The starting design was an antibody Fv set against the strands and loops of a gamma-butyrobetaine hydroxylase-like N-terminal domain-containing protein from Nitrosomonadaceae. Nothing was measured: all structures and effects on binding were computed.

Target: MQVKTISSNIPNGTLEILWNDGKRQLFTHAFLRTRCQCAHCKSYRLQGKATDVVSPQLRISGIHPAGMYGVQFIFNDGHDRGIYPWTYLRDLAP

Starting design: VH: QVQLQQSGPELVKPGASVKISCKASGYNFLLYNLSWVKQRPGEGPEWIGRIVPLINMISSTGKFKDKATLTADKSSNTAYIHLSSLTSEDSAVYFCARTNQHLSLDYWGQGTTLTVSS VL: DIQMTQSPASLSASVGEAVTITCRLSENVGNFLAWYQQKQGKSPQLLVYRASNLAEGVPSRFSGSGSGTQFSLKINSLQPEDFGTYYCQHVPHDRLTFGGGTKLEIK

Computed backbone of the complex, before any changes:
């Protein structure tokens, strides 16, 4: 499955993904931040630390392709290591 | 190497519309964002917005929401900005620039001068 | 909107001198700050990205530093080709914003 469009609504803090098969997903920016799979975030969660508390005012500062296989989200808390493969996003549920 | 070639200067009347092109070469057009920047004479640059061609994503400031429409043609590696309802305030040089993963504008087009006059 | 203050607004210096230009922001932006040089009648050119990394082809007399809310661009041993206008740039809330500029003139 391929992404057809991504739309970010900064005032509402939401991000919509429309897939080429018609599937539509809606995430908050804060939710996406809690699902970062970078090495640091994975390690922190494996240590059992509570990290799912994120300000609902958190916003994506930037969106950039990560090769052909995914997307990088850069957040306004300075976190920029999050690469989200398309397969991961496709299976992700809020 | 990386080149962003913009369409030529435009002279238009108030109320008209214009479409400026930016043809990319020397890199994979789908793997970078492309920004548009306005610069009036004697002023600093002002970011209009960006498009991410791979995912058909557009971001722009509220100031330009109803003024500028950003599009891209993946088959021709060309980005466009469509400016509508032109006034003298829209007279400026318009640049396209490639936005990289560091959110910096690392390559710029040569600029397109738009003059709106009666 | 994040406030950006670039200072000084203008600066006169002689070839061979060192100068420092600053960019101050109302919010912490980590290290997502870039510096550009623009010569009259030309497109801006990237000098520094992520606060301190030189862009390809930029001479080593340029250096960037800082983090959070205050950033500096330093030019050691000014050359004739360094005169022009300098802009900082950052990305608050999915918006690219430029500073007001610093015009560097020959003394």
């Amino acid at each position: 499955m391929q992404v057809k469009t991504i739309s970010s609504n900064i005032p509402n803090g939401t991000l919509e993904i429309l897939w080429n098969d018609g599937k539509r997903q809606l995430f908050t920016h804060a939710f996406l931040r809690t699902r970062c799979q970078c090495a640091h975030c994975k390690s922190y969660r494996l240590q059992g630390k509570a990290t799912d508390v994120v300000s609902p005012q958190l916003r994506i500062s930037g969106i950039h392709p990560a090769g052909m296989y995914g997307v990088q989200f850069i957040f306004n808390d300075g976190h920029d290591r999050g690469i989200y493969p398309w397969t991961y996003l496709r299976d992700l549920a809020p | 190497q990386v080149q962003l070639q913009q369409s030529g200067p435009e002279l238009v009347k108030p109320g008209a519309s214009v479409k400026i092109s930016c043809k990319a070469s020397g890199y994979n057009f789908l793997l970078y964002n492309l920004s548009w920047v306005k610069q009036r004479p004697g002023e600093g640059p002002e970011w209009i917005g960006r498009i991410v061609p791979l995912i058909n994503m557009i971001s722009s400031t509220g100031k330009f929401k109803d003024k500028a429409t950003l599009t891209a043609d993946k088959s021709s590696n060309t980005a466009y900005i469509h400016l509508s309802s032109l006034t003298s305030e829209d007279s400026a040089v318009y640049f396209c620039a490639r936005t990289n993963q560091h959110l910096s504008l690392d390559y710029w087009g040569q600029g397109t001068t738009l003059t709106v006059s009666s | 909107d994040i406030q950006m203050t670039q200072s000084p607004a203008s600066l006169s210096a002689s070839v061979g001198e060192a100068v420092t230009i600053t960019c101050r922001l109302s919010e912490n932006v980590g290290n997502f700050l870039a510096w550009y040089q623009q010569k009259q009648g030309k497109s801006p050119q990237l000098l520094v990205y992520r606060a301190s990394n030189l862009a390809e082809g930029v001479p080593s007399r340029f250096s960037g530093s800082g983090s959070g809310t205050q950033f500096s661009l330093k030019i050691n041993s000014l050359q004739p080709e360094d005169f022009g206008t300098y802009y900082c740039q950052h990305v608050p809330h999915d918006r690219l914003t430029f500073g007001g500029g610093t015009k560097l003139e020959i003394k």

Residues are numbered sequentially along each chain. Heavy-chain CDR-H2 lay on a hydrophobic patch including target Val3, Ile6, Pro65 and Trp86, while CDR-H1 and CDR-H3 hydrogen-bonded to target Ile63 and His64. The light chain reached target Ser61, Ile74 and Asp80. This design was the initial reference, on which edits were built and judged.

## Step 1: heavy-chain 54 and 56

In CDR-H2, leucine 54 to tryptophan accompanied asparagine 56 to threonine. Leu54 had rested on target Pro65 and Met68; Asn56 had grazed Lys4 and Thr5. The variant was predicted to bind more loosely than the reference. No reliable pose emerged, and neither edit could be blamed alone.

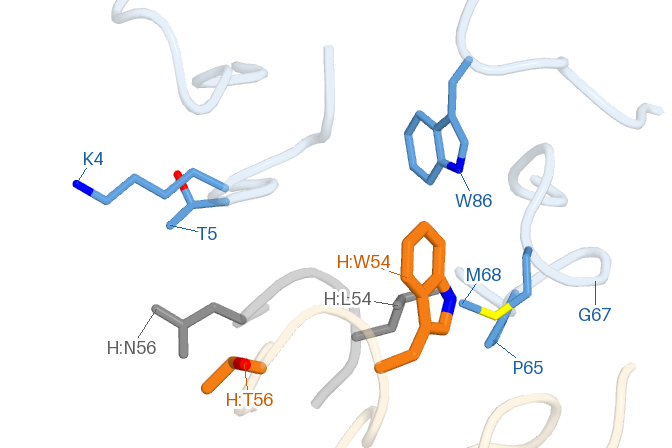
Heavy-chain leucine 54 to tryptophan and asparagine 56 to threonine near target Lys4, Thr5, Pro65 and Met68, with old side chains gray, new ones orange and target residues blue. Each close-up shows one of several predicted models, with close polar atoms joined by dashes; the discussion ignores those that don't recur across predictions.

## Step 2: heavy-chain 101

Glutamine 101 to proline replaced a CDR-H3 residue that lay against target His64 and hydrogen-bonded to it through the backbone. In prediction, the variant performed like the reference. Proline only brushed target His64, Gln72 and Ile74, suggesting that the bond was dispensable.

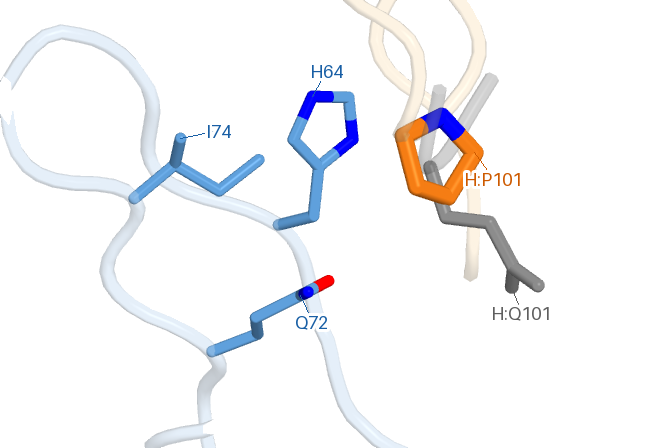
Heavy-chain glutamine 101 to proline, with target His64, Gln72 and Ile74.

## Step 3: heavy-chain 100

Asparagine 100 to leucine altered a CDR-H3 residue that scarcely met target His64. The modelled complex appeared far less stable than the reference and had no dependable pose. Contacts did not explain this; asparagine may have supported the loop's shape.

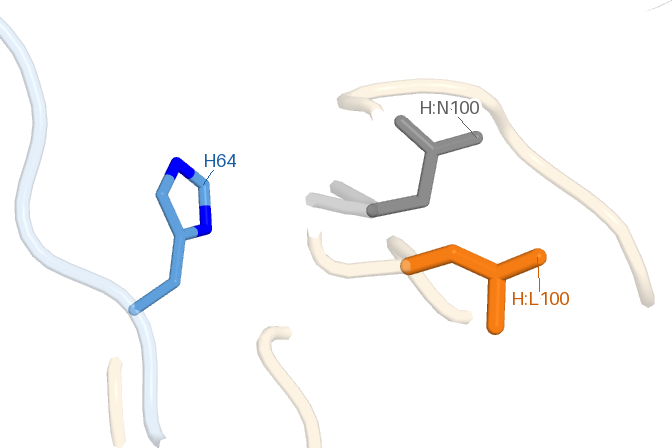
Heavy-chain asparagine 100 to leucine, with target His64.

## Step 4: light-chain 50

Arginine 50 to histidine changed the CDR-L2 residue that formed a salt bridge with target Asp80. Predicted binding held steady. The shorter, mostly neutral histidine hardly reached Asp80, so the bridge seemed to contribute little.

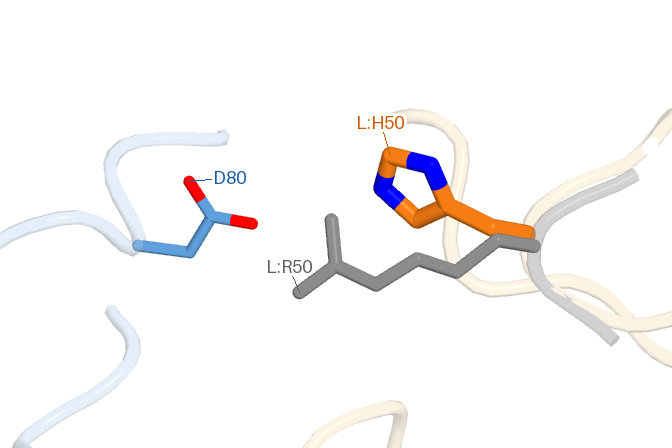
Light-chain arginine 50 to histidine, with target Asp80.

## Step 5: heavy-chain 33 and light-chain 94

Heavy-chain asparagine 33 to tyrosine came with light-chain aspartate 94 to serine. Asn33 had hydrogen-bonded to the backbone of target Ile63, and Asp94 had paired backbone to backbone with target Ser61. Predicted binding was far looser, with no trustworthy pose. Tyrosine may have crowded the target strand, though the edits were not separated.

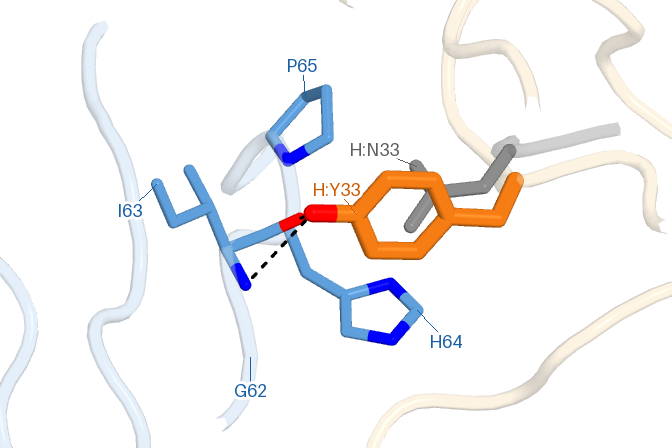
Heavy-chain asparagine 33 to tyrosine, with target Gly62, Ile63, His64 and Pro65.

## Step 6: light-chain 93

Histidine 93 to asparagine edited a CDR-L3 residue in glancing contact with target Ile10, Arg59, Ile60, Ser61 and Asn76. The variant was predicted to outperform the reference and replaced it. Asn93 settled against target Ile10 and hydrogen-bonded to Asn76, perhaps because a smaller side chain fitted this space more closely.

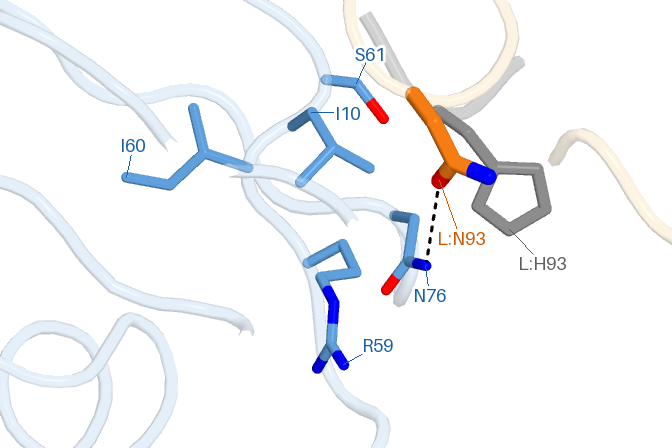
Light-chain histidine 93 to asparagine, with target Ile10, Arg59, Ser61 and Asn76.

## Step 7: heavy-chain 55 and 57

Isoleucine 55 to phenylalanine was paired with methionine 57 to phenylalanine in CDR-H2. Ile55 had touched target Val3, Ile6 and Trp86, and Met57 had touched Ile63. The computed complex appeared more stable, and both edits entered the reference.

Phe55 kept the old contacts, added target Ile63, Pro65 and Val71, and formed a backbone-to-backbone hydrogen bond with Ile6. Phe57 covered target Ile6, Ser8 and Ile63. Together, the rings probably buried the hydrophobic patch more completely.

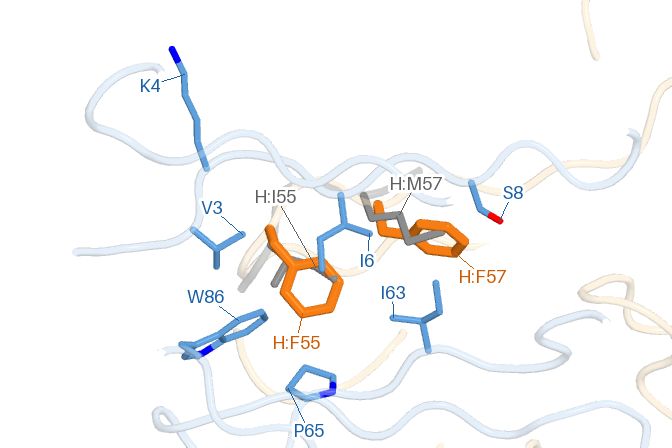
Heavy-chain isoleucine 55 and methionine 57 to phenylalanine, with target Val3, Ile6, Ser8, Ile63, Pro65 and Trp86.

## Step 8: light-chain 92

Proline 92 to tyrosine changed a CDR-L3 residue with no lasting target contact. Predicted binding was higher, and this variant became the reference. Tyr92 leaned on target Asn76, while light-chain Val91 came against target Ser61 and the backbone of light-chain Asn93 hydrogen-bonded to that serine. Removing proline's constraint may have let the loop settle, with the ring adding contact.

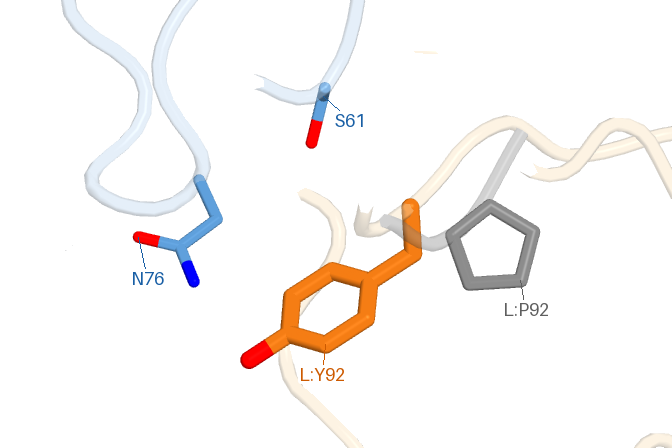
Light-chain proline 92 to tyrosine, with target Ser61 and Asn76.

## Step 9: light-chain 92

Tyrosine 92 to histidine shrank the ring lying on target Asn76. Predicted binding was on par with the reference, which kept tyrosine. Histidine only skimmed target Ser61 and Asn76, so the earlier gain perhaps owed more to losing proline than to tyrosine's own contact.

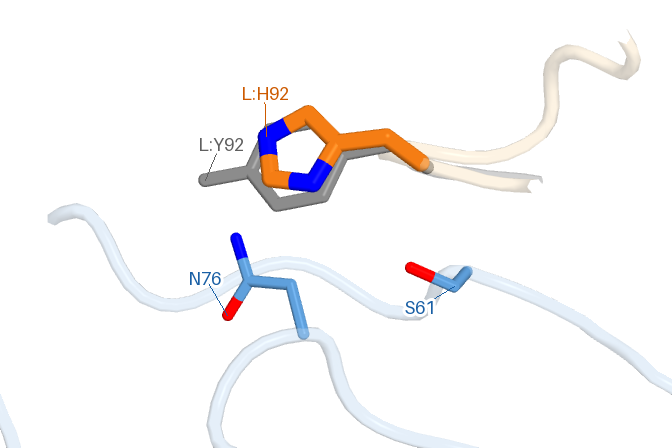
Light-chain tyrosine 92 to histidine, with target Ser61 and Asn76.

## Step 10: light-chain 93

Asparagine 93 to proline replaced a residue that by then touched target Arg59 and hydrogen-bonded to Ser61 and Asn76. The variant was predicted to match the reference, which stood. Proline nestled against target Ile10 and Arg59 and kept the backbone bond to Ser61, but lost the bond to Asn76. Compact fit apparently mattered more than the amide.

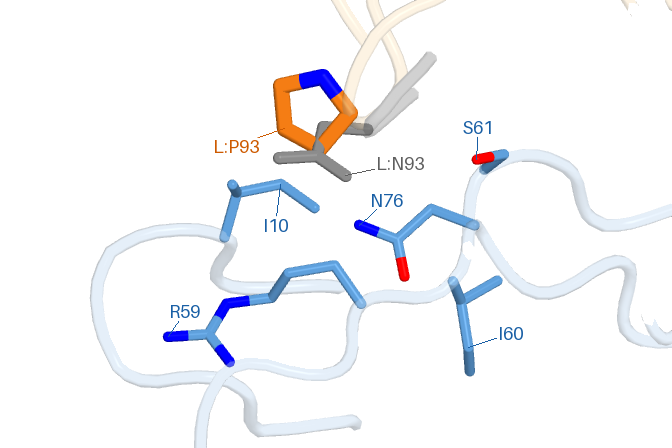
Light-chain asparagine 93 to proline, with target Ile10, Arg59, Ser61 and Asn76.

## Step 11: heavy-chain 55

Phenylalanine 55 to lysine exchanged the ring set among target Val3, Ile6, Ile63, Pro65, Val71 and Trp86. The modelled complex appeared far less stable and could not be positioned with confidence. Burying a charge among nonpolar side chains was probably too costly.

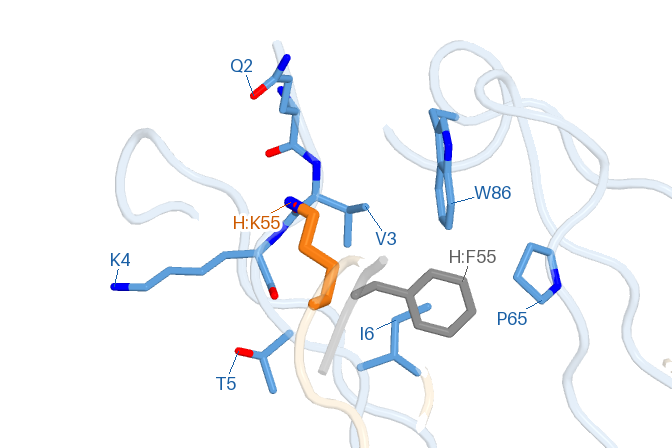
Heavy-chain phenylalanine 55 to lysine, laid onto the reference's pose, with target Val3, Ile6, Pro65 and Trp86.

## Step 12: heavy-chain 33

Asparagine 33 to arginine altered the CDR-H1 residue then hydrogen-bonded to target His64 and the Ile63 backbone. Predicted binding was far lower. Arginine lay against His64 but made neither bond, and heavy-chain Leu31 lost its backbone bond to His64. As with tyrosine, the site seemed too confined for a large side chain.

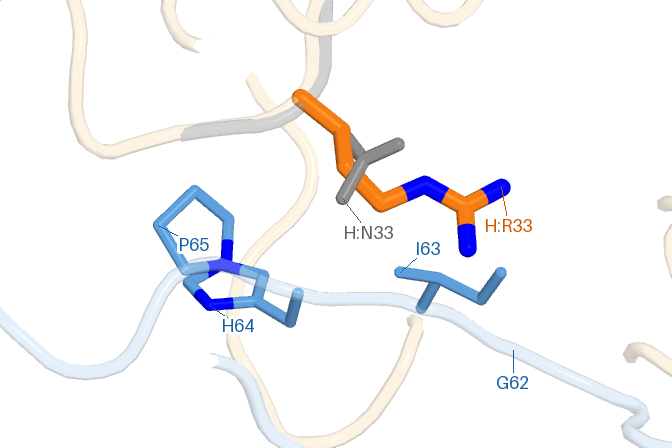
Heavy-chain asparagine 33 to arginine, with target Gly62, Ile63, His64 and Pro65.

## Step 13: heavy-chain 33 and 54

Asparagine 33 to serine joined leucine 54 to tyrosine. Asn33 had bonded to target Ile63 and His64, and Leu54 had covered Pro65 and Met68. Binding was expected to be about as tight as the reference's, and neither edit was kept.

Ser33 gave up both bonds. Tyr54 extended its contacts to target Val3 and Trp86 and hydrogen-bonded to Trp86 and the Met68 backbone. A gain may have offset a loss, or both edits may have been neutral.

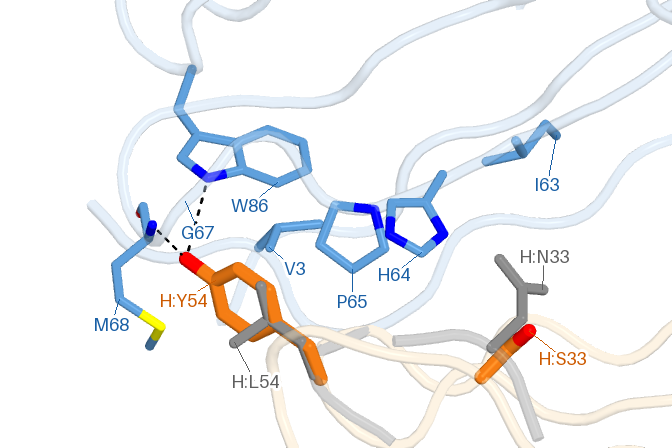
Heavy-chain asparagine 33 to serine and leucine 54 to tyrosine, with target Val3, Ile63, His64, Pro65, Met68 and Trp86.

## Step 14: heavy-chain 30

Leucine 30 to valine shortened a CDR-H1 side chain that just grazed target Pro65. The variant performed like the reference in prediction. Valine made the same faint contact, as suited a peripheral position.

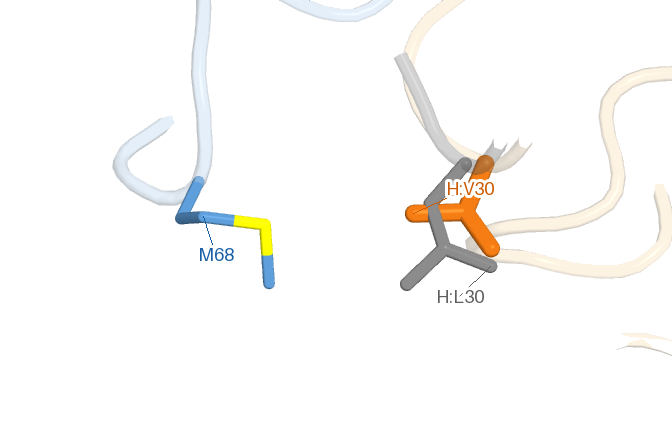
Heavy-chain leucine 30 to valine, with target Met68.

## Step 15: heavy-chain 57

Phenylalanine 57 to isoleucine replaced the ring on target Ile6 and Ile63. The computed complex appeared less stable than the reference. Isoleucine touched the same residues, but heavy-chain Phe55 lost target Val3, and heavy-chain Leu31 and Asn33 lost their bonds to target His64. The broad ring may have seated the heavy chain better than a branched side chain could.

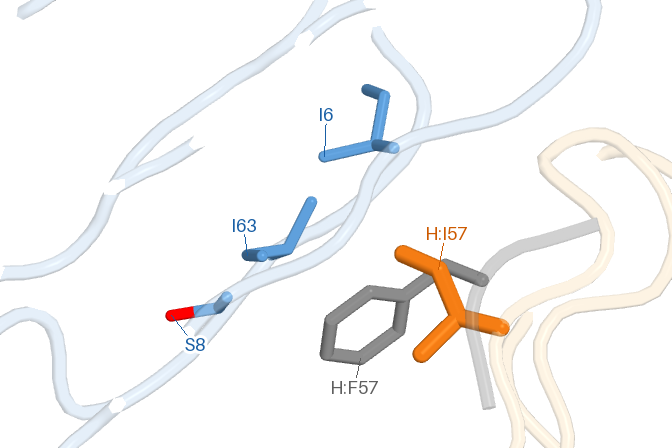
Heavy-chain phenylalanine 57 to isoleucine, with target Ile6, Ser8 and Ile63.

## Step 16: heavy-chain 32

Tyrosine 32 to histidine changed a CDR-H1 ring resting on target His64. Predicted binding was steady, and the reference stayed. Histidine only brushed target His64 and Pro65, and heavy-chain Leu31 and Asn33 again lost their bonds to His64. Those bonds alone therefore seemed unlikely to explain the drop in step 15.

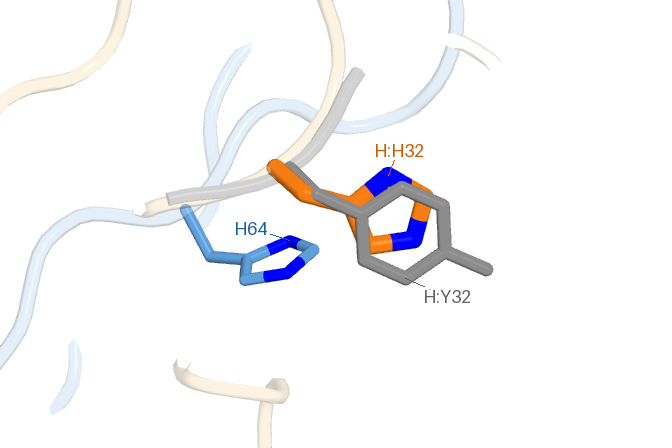
Heavy-chain tyrosine 32 to histidine, with target His64.

## The resulting design

The best design came from step 8 and carried heavy-chain Phe55 and Phe57 with light-chain Tyr92 and Asn93. It was predicted to bind far better than the start, through a confidently modelled interface.

Final design: VH: QVQLQQSGPELVKPGASVKISCKASGYNFLLYNLSWVKQRPGEGPEWIGRIVPLFNFISSTGKFKDKATLTADKSSNTAYIHLSSLTSEDSAVYFCARTNQHLSLDYWGQGTTLTVSS VL: DIQMTQSPASLSASVGEAVTITCRLSENVGNFLAWYQQKQGKSPQLLVYRASNLAEGVPSRFSGSGSGTQFSLKINSLQPEDFGTYYCQHVYNDRLTFGGGTKLEIK

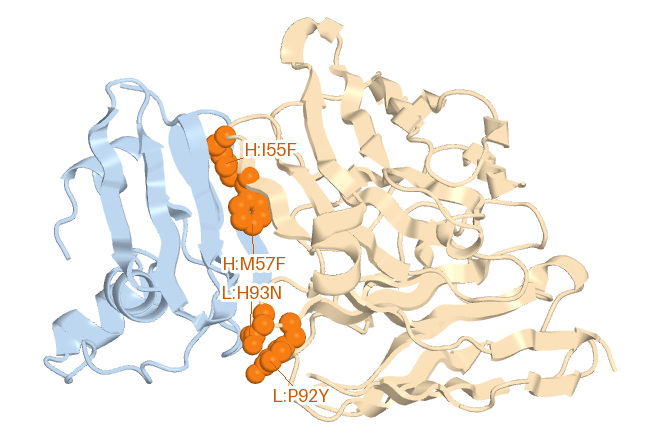
The whole final complex, with the target pale blue, the binder pale orange and side chains that differ from the start as orange spheres.

The predictions favored aromatic rings at heavy-chain 55 and 57, over the hydrophobic patch around target Ile6, Ile63, Pro65 and Trp86. Beside target Ile63 and His64, they favored a small polar residue at heavy-chain 33 and the original asparagine at heavy-chain 100. Along target Ser61 and Asn76, they favored tyrosine or histidine over proline at light-chain 92, and compact asparagine or proline at light-chain 93.

Heavy-chain 30, 32 and 101 and light-chain 50 tolerated the edits tried. The predictions argued against heavy-chain lysine at 55, isoleucine at 57, leucine at 100 and bulky side chains at 33.